Client: My target is a multidrug transporter from Eubacteriales, possibly just one domain of it, and my binder is a nanobody.

Target sequence: MNGQRFTKKDWTLFRNKISGWQEAYMDGLNKEYIELLSEDGNPSDKFWRLEKRIKEDRKKTGVQIRMSRSNLIYNIISLVNEGAIRFDDLEEFSDELKETVSAFVKK

Starting nanobody: QVQLVESGGGLVQAGGSLRLSCAASGFIIGDYATGWYRQAPGKQRELVAAIWPDGSTTYADFVKGRFTISRGNAKNTVYLQMNSLSVEDTAVYYCATLIVSEETESYRIYWGQGTQVTVSS

Predicted complex (target, then binder):
Amino acid sequence: MNGQRFTKKDWTLFRNKISGWQEAYMDGLNKEYIELLSEDGNPSDKFWRLEKRIKEDRKKTGVQIRMSRSNLIYNIISLVNEGAIRFDDLEEFSDELKETVSAFVKK
Amino acid sequence: QVQLVESGGGLVQAGGSLRLSCAASGFIIGDYATGWYRQAPGKQRELVAAIWPDGSTTYADFVKGRFTISRGNAKNTVYLQMNSLSVEDTAVYYCATLIVSEETESYRIYWGQGTQVTVSS
């Protein structure tokens, strides 16, 4: 069975957009951390909850990524499912890529 | 060469459980993302759950904790444990794997033929 090839255009688009997407996502995470620290409660509990959140969040594609062409489709799926980007942010990408991503994102 | 075969469907009473299996041949299933999908008559196919190579999982909102996706790498199989079934869960269930190749710089979704799940009240 024939595979669908990603295009040089899709790869170039991703490389150009990914840093901006990650900055915006981490800006949102930082706001959540501020909100967590502002809650009522023991300072030590908030400190360790924050440490746990950062430890978990650093594993997300919106925070850390392995750049490779073979991981392009998985990286985009992860970014959508993590809420780092919306499906509409893929408007400029090929139709084949968007169809594949749509199959693997929750609705 | 690449093949996915679903099994474990059947007739079950509401409130009951079923375990679906997606057996892979021609590739190592743990290397790729695999999802379970369902399609009821007259409706669009929809994602139920997915599992990634790192073991992370995603569930559709309608699952509400009732289903669990898992992977048995020794058996090259992905599972869907379905509990607390209701009539609304009646559908053909498909598995699909998104295979990515560095060598050919390509990706493709491979689909199984499906297994019928029927929930009676």
């Amino acid at each position: 069975m024939n595979g669908q090839r990603f295009t040089k255009k899709d790869w170039t688009l991703f490389r150009n957009k990914i840093s901006g997407w990650q900055e915006a996502y981490m800006d949102g995470l930082n706001k959540e951390y501020i909100e967590l620290l502002s809650e009522d409660g023991n300072p030590s509990d908030k400190f360790w909850r924050l440490e746990k959140r950062i430890k978990e969040d650093r594993k997300k594609t919106g925070v850390q990524i392995r750049m490779s062409r073979s991981n392009l489709i998985y990286n985009i799926i992860s970014l959508v499912n993590e809420g780092a980007i919306r499906f509409d942010d893929l408007e400029e990408f090929s139709d084949e890529l968007k169809e594949t991503v749509s199959a693997f994102v929750k609705k | 060469q690449v093949q996915l075969v679903e099994s474990g469907g059947g007739l079950v009473q509401a409130g009951g459980s079923l375990r679906l299996s997606c057996a892979a041949s021609g590739f190592i299933i743990g290397d790729y993302a695999t999802g379970w999908y369902r399609q009821a008559p007259g409706k669009q196919r929809e994602l139920v759950a997915a599992i990634w190579p790192d073991g992370s999982t995603t569930y559709a909102d309608f699952v509400k904790g009732r289903f669990t996706i898992s992977r048995g790498n020794a058996k090259n199989t992905v599972y869907l444990q379905m509990n607390s079934l209701s009539v609304e869960d009646t559908a053909v269930y498909y598995c699909a794997t998104l295979i990515v190749s560095e060598e050919t710089e390509s990706y493709r979704i491979y689909w199984g033929q499906g297994t019928q799940v029927t929930v009676s009240s």

How does this design sit?

Consultant: The structures and outcomes here are all computed predictions, so real binding may differ. Numbering is sequential along each chain, not by an antibody scheme.

CDR3 supplies most of the interface. Its Leu98 lies against target Ile73, Tyr74, Thr100 and Phe104, a largely hydrophobic helical surface, while binder Thr104 through Tyr110 follow the target's N-terminal loop. Ala33 in CDR1 meets target Tyr74 and Phe104, Trp52 in CDR2 rests on target Ile77, and framework Tyr37 hydrogen-bonds to the backbone of target Ala103.

Client: What does S106N do? The binder's serine lies against target Gly3 and Arg5.

Consultant: Predicted affinity falls, so the starting design remains the incumbent, the best so far. Asparagine touches target Gln4 and hydrogen-bonds to the Arg5 backbone, but gives up the serine's packing. A small residue may fit this loop more comfortably.

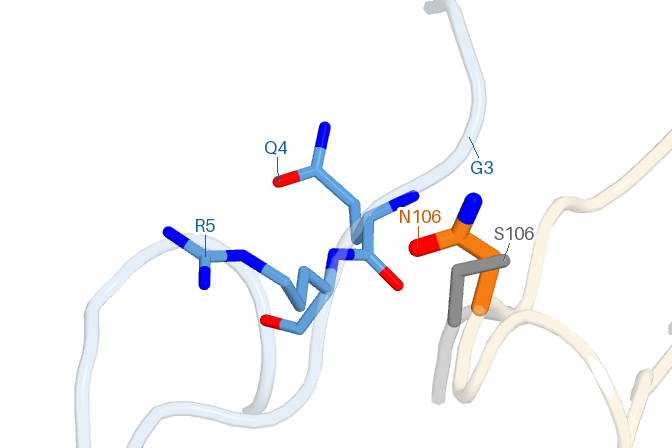
S106N beside target Gly3, Gln4 and Arg5, with the old side chain gray, the new one orange and target residues blue. These views use one predicted model apiece and draw its polar contacts as dashes; some don't hold up in repeat predictions, and the text doesn't count them.

Client: And L98F? Besides sitting on that hydrophobic surface, the leucine bonds through its backbone to target Tyr74.

Consultant: This mutant is predicted to bind far worse. It has no reliable placement on the target, so I can only infer that a rigid ring is too bulky for the leucine's space.

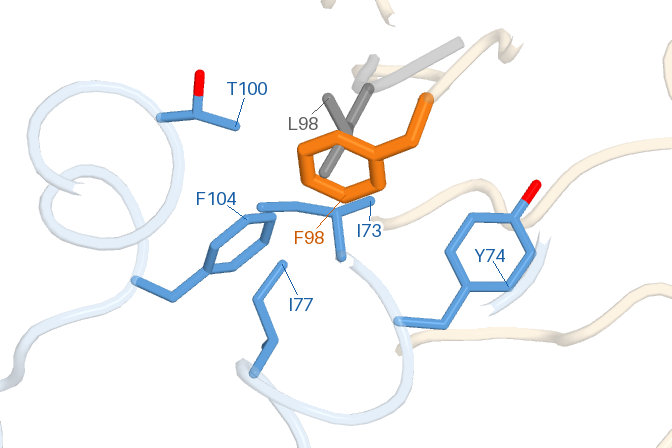
L98F among target Ile73, Tyr74, Thr100 and Phe104.

Client: Binder Tyr107 contacts target Gln4, Phe6, Ile73 and Thr100, pairs backbones with Gln4, and hydrogen-bonds to the target's Leu97 backbone. How does Y107Q fare?

Consultant: The calculation disfavors it. Glutamine keeps the backbone pairing and still meets target Gln4 and Phe6, but loses Ile73, Leu97 and Thr100. Tyrosine seems to bridge the loop and the helices in a way glutamine cannot.

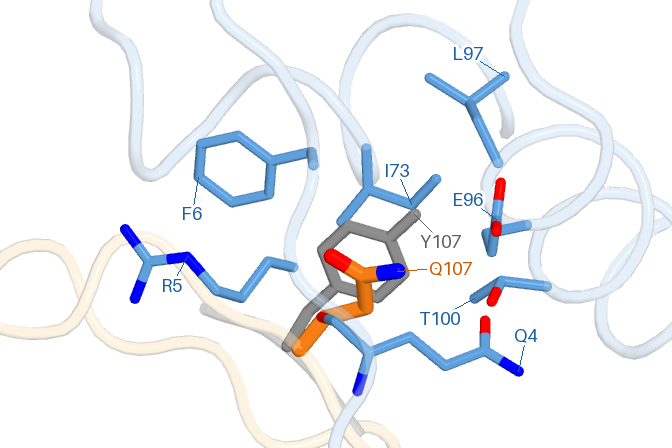
Y107Q with target Gln4, Phe6, Ile73, Leu97 and Thr100.

Client: What about T97R, where the binder's threonine only grazes target Phe104?

Consultant: Predicted affinity drops sharply, and no dependable complex emerges. A long, charged side chain at the base of CDR3 might disturb how that loop is held.

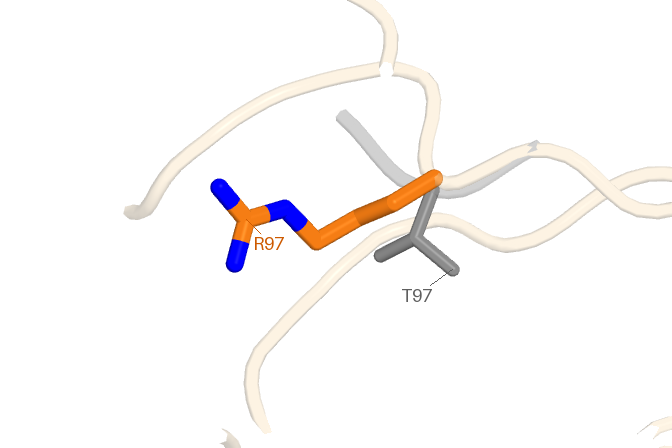
T97R laid onto the earlier design's pose, with no target residue near enough to draw.

Client: V100I enlarges a binder valine that touches target Ser70 and Tyr74. Does it matter?

Consultant: Predicted affinity is essentially unchanged, and the incumbent keeps valine. Isoleucine holds target Tyr74 but loses Ser70, so the extra carbon apparently buys nothing.

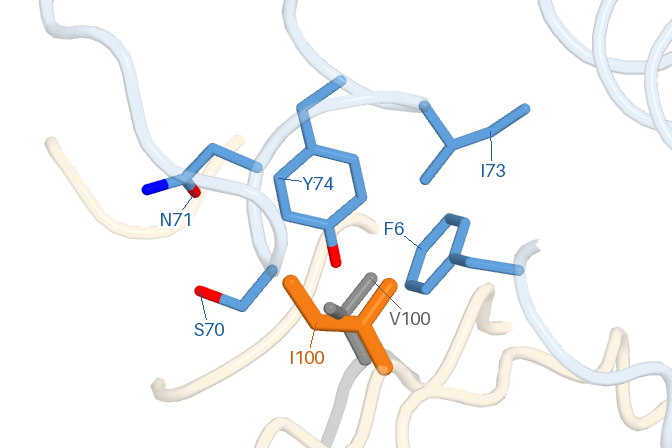
V100I near target Phe6, Ser70 and Tyr74.

Client: Suppose Y107H replaces the tyrosine that reaches from target Gln4 to Leu97?

Consultant: That is predicted to bind worse. Histidine retains the backbone pairing, touches target Phe6 and hydrogen-bonds to Thr100, but loses Ile73 and the Leu97 bond. Its shorter ring probably lacks the reach.

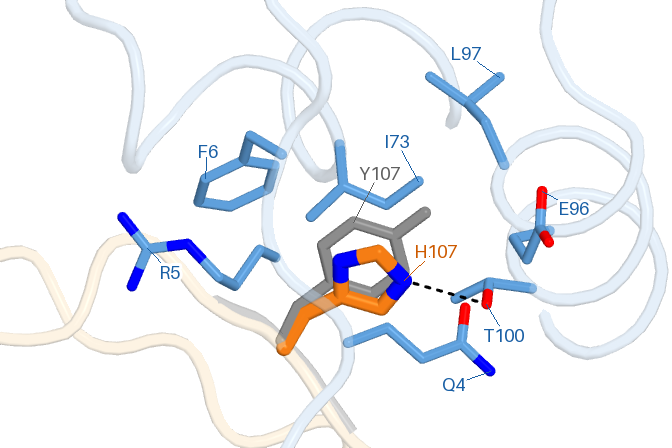
Y107H amid target Gln4, Phe6, Ile73, Leu97 and Thr100.

Client: How about A33Y/G35M? The alanine contacts target Tyr74 and Phe104, with a backbone bond to the former, and the glycine just brushes Phe104.

Consultant: The pair is strongly disfavored by the calculation, which cannot place the nanobody with any certainty. Crowding is plausible when small residues become large, but either change could be responsible.

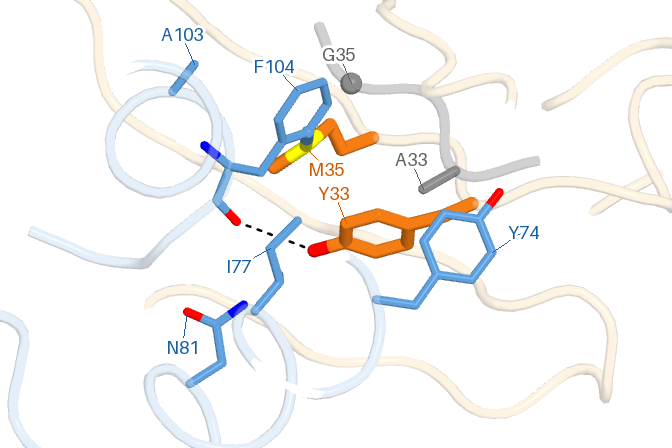
A33Y/G35M facing target Tyr74, Ile77, Ala103 and Phe104.

Client: In D31T/G35R/S106G, the aspartate skims target Tyr74, the glycine skims Phe104, and the serine meets Gly3 and Arg5. What happens?

Consultant: Predicted affinity is much lower, with no trustworthy arrangement to inspect. Arginine may force bulk and charge toward a hydrophobic surface, though its effect cannot be separated from the others.

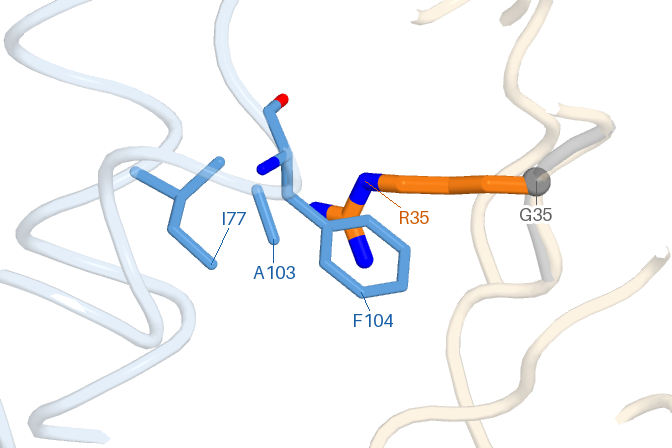
G35R laid onto the earlier design's pose, near target Ile77, Ala103 and Phe104.

Client: L98F/E102D changes the leucine on the helical surface and a glutamate hydrogen-bonded to target Ser70. What is the result?

Consultant: It is predicted to bind far worse, and its position is uncertain. L98F alone behaves likewise, so phenylalanine is the likely cause, and we learn little about aspartate.

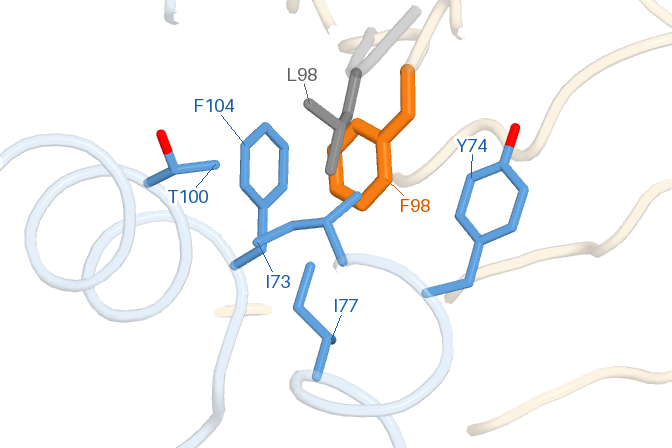
L98F from the double mutant, with target Ile73, Tyr74, Thr100 and Phe104.

Client: And T58V/E102R? The threonine rests against target Lys106, and the glutamate has that bond to Ser70.

Consultant: Predicted affinity rises, making this the incumbent. Binder Val58 meets target Asn81, and framework Leu47 gains contact with target Val105. Binder Arg102 hardly reaches target Ser70, and the salt bridge from binder Glu105 to target Arg69 disappears. Improved packing may outweigh those polar losses, but this mutant alone cannot assign credit.

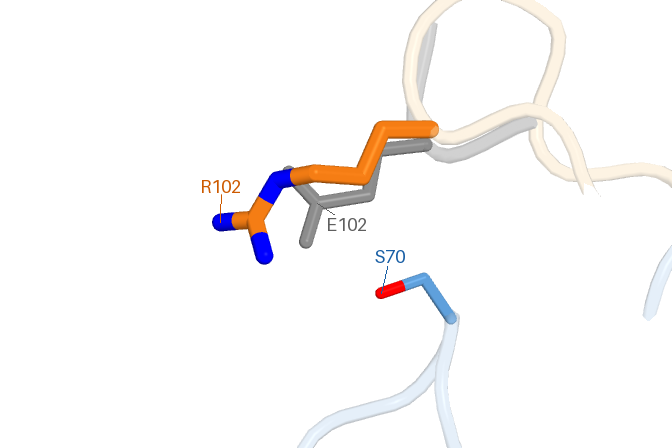
E102R next to target Ser70.

Client: From there, consider G35S/W52Y/Y107L. The glycine is at the edge of target Phe104, the tryptophan covers Ile77, and the tyrosine links Gln4 to Leu97.

Consultant: The calculation heavily disfavors it and finds no convincing way to seat it. Losing binder Tyr107 is a reasonable suspect, given its earlier replacements, although the other changes may contribute.

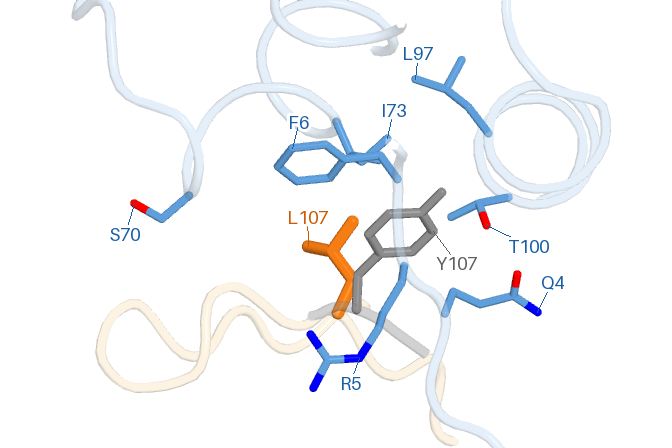
Y107L surrounded by target Gln4, Phe6, Ile73, Leu97 and Thr100.

Client: What of T104V/S106K/Y110L? The threonine now lightly touches target Arg5, the serine contacts Gly3 and Arg5, and the tyrosine lies on Met1.

Consultant: Predicted affinity is lower. Binder Val104 stays marginal, Leu110 has no lasting contact, and the new lysine lies along target Gln4 and Arg5. Repulsion between lysine and arginine could contribute, as could the lost tyrosine packing.

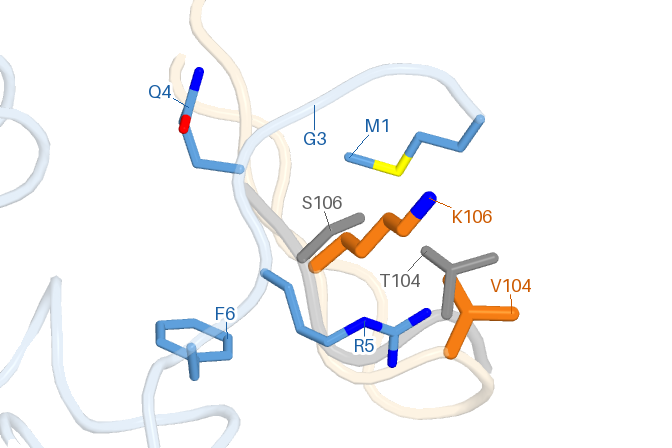
S106K and T104V along target Gly3, Gln4, Arg5 and Phe6.

Client: A33L replaces the alanine against target Tyr74 and Phe104. How does that come out?

Consultant: It is predicted to bind better and joins the incumbent. Leucine keeps those contacts and the backbone bond to target Tyr74 while also reaching Ile77, and binder Pro53 now meets target Tyr74. The larger aliphatic side chain probably fills hydrophobic space that alanine leaves open.

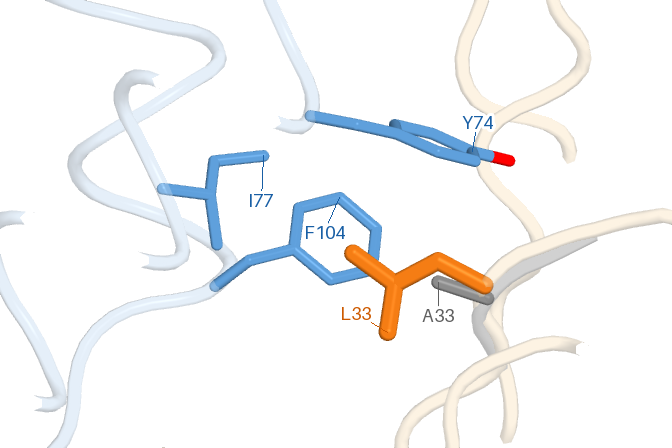
A33L against target Tyr74, Ile77 and Phe104.

Client: What about W52F/Y59I/R108K? The tryptophan touches target Ile77 and now hydrogen-bonds to Ser78. The tyrosine grazes target Lys106, while the arginine meets Gly3 and bonds to the Met1 backbone.

Consultant: The calculation favors this mutant, and all three changes carry forward. Binder Phe52 sits against target Ile77 and Ser78, binder Lys108 against target Met1 and Gly3, and the isoleucine stays peripheral. Packing seems to compensate for the lost hydrogen bonds, but no single change can claim the gain.

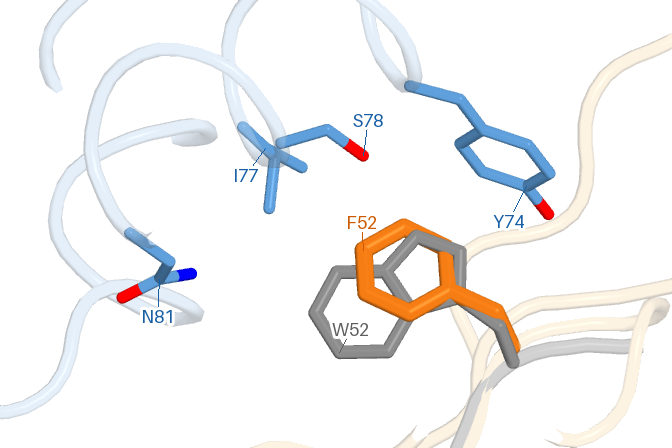
W52F beside target Tyr74, Ile77, Ser78 and Asn81.

Client: R102E restores glutamate where the arginine now leans on target Ser70. What follows?

Consultant: Predicted affinity stays about level, so arginine remains. Glutamate recovers the hydrogen bond to target Ser70 without evident benefit. That hints that T58V drives the earlier paired gain, although the surrounding design now differs.

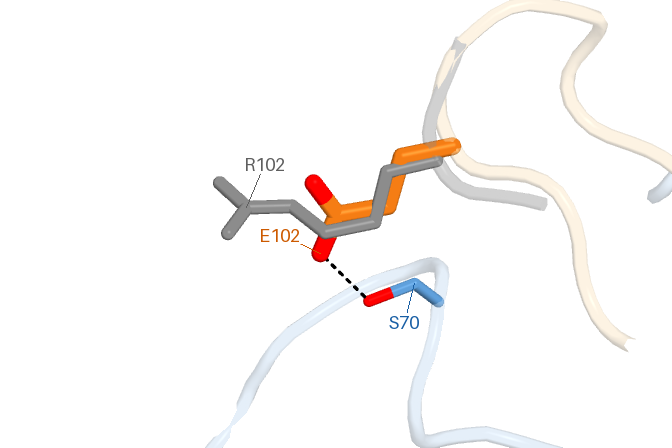
R102E alongside target Ser70.

Client: And Y107M? Here the tyrosine contacts target Gln4, Phe6 and Thr100 and still bonds to the Leu97 backbone.

Consultant: Methionine is predicted to bind worse. It keeps the backbone pairing and touches more of the target, adding Ile73, Glu96 and Leu97, yet lacks the Leu97 hydrogen bond. Glutamine and histidine lose that bond too, suggesting that a hydroxyl held on a rigid ring matters more than broad contact.

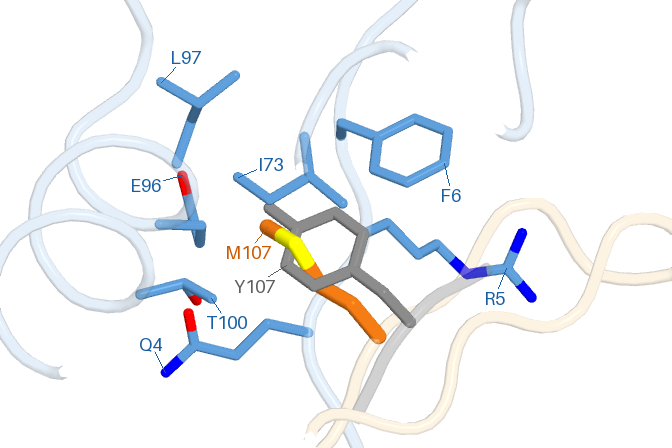
Y107M among target Gln4, Phe6, Ile73, Glu96, Leu97 and Thr100.

Client: Binder Tyr32 makes only glancing contact with target Tyr74. What does Y32D do?

Consultant: Predicted affinity falls. Aspartate is equally peripheral, but binder Leu33 and Leu98 lose their backbone bonds to target Tyr74, and binder Phe52 loses target Ser78. The original ring may support the loops that make those contacts.

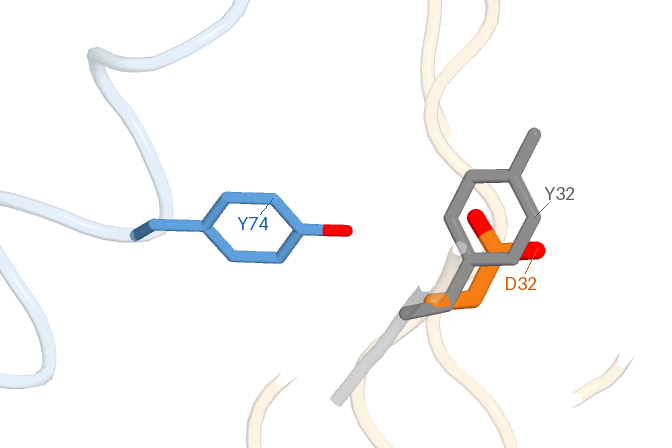
Y32D near target Tyr74.

Client: Y32V/S106W changes that same tyrosine and the serine lying on target Arg5. How does it compare?

Consultant: It is disfavored by the calculation. Valine remains at the fringe of target Tyr74, while tryptophan contacts target Gly3 instead of Arg5. Lost loop support or excess bulk could explain it, and both fit the single changes at these positions.

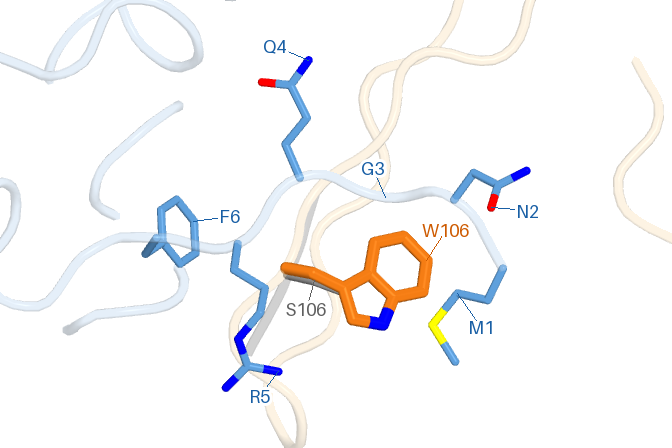
S106W by the target loop from Met1 to Phe6.

Client: What happens with F52Q/V100P? The phenylalanine meets target Ile77 and Ser78, and the valine meets Phe6, Ser70 and Tyr74.

Consultant: Predicted affinity falls steeply. Glutamine hydrogen-bonds to target Ser78 but abandons Ile77, and proline keeps only Tyr74. Binder Ile109 also loses target Thr100. Reduced hydrophobic packing is a likely cause, and proline may distort CDR3, but their shares are unknown.

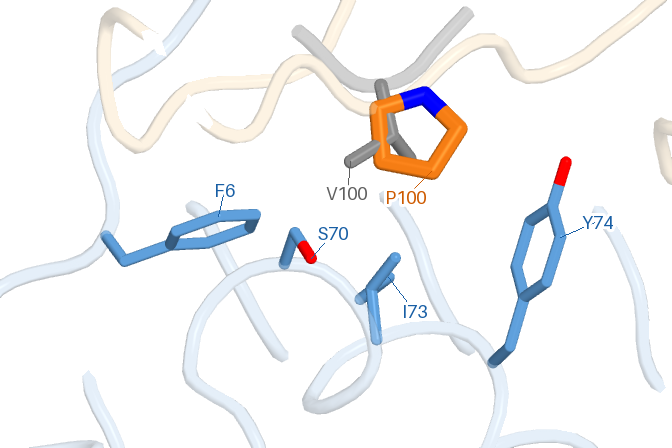
V100P with target Phe6, Ser70, Ile73 and Tyr74.

Client: Which design is best overall?

Consultant: The incumbent carrying A33L/W52F/T58V/Y59I/E102R/R108K. It is predicted to bind far better than the start, with a confidently modelled interface.

Final sequence: QVQLVESGGGLVQAGGSLRLSCAASGFIIGDYLTGWYRQAPGKQRELVAAIFPDGSTVIADFVKGRFTISRGNAKNTVYLQMNSLSVEDTAVYYCATLIVSRETESYKIYWGQGTQVTVSS

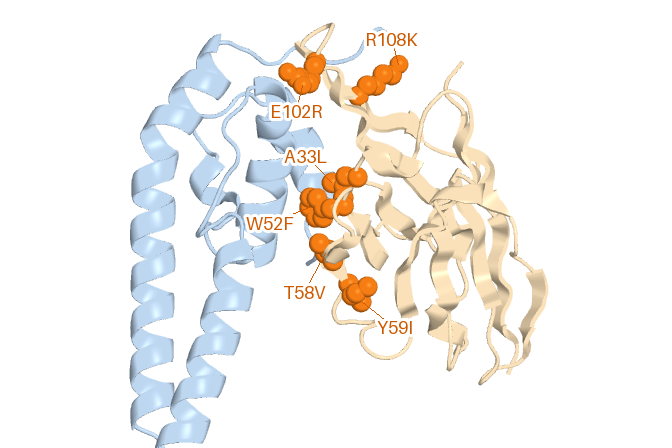
The whole final complex, with the target pale blue, the binder pale orange and side chains that differ from the start as orange spheres.

Client: So what does this target want from a binder?

Consultant: The predictions favor well-fitted hydrophobic side chains over target Ile73, Tyr74, Ile77 and Phe104. Binder Leu33 and Leu98 provide them, along with backbone bonds to target Tyr74. Binder Phe52, Val100 and Ile109 extend the packing, with Tyr37, Leu47 and Val58 alongside.

At the target's N-terminal loop, they favor a small serine at binder position 106 and tyrosine at 107, which pairs with target Gln4 while reaching the Leu97 backbone. Binder Tyr32 is worth keeping despite its slight contact. Binder position 100 accepts valine or isoleucine, and 102 accepts glutamate or arginine.

They disfavor phenylalanine at binder position 98, arginine at 97 and every tested replacement of Tyr107. Replacing binder Gly35, or introducing Tyr33, Gln52 or Pro100, also looks risky, though that evidence comes only from combined changes. Across these mutants, a new hydrogen bond alone does not raise predicted affinity, whereas the gains come with added packing that leaves binder Leu98 and Tyr107 in place.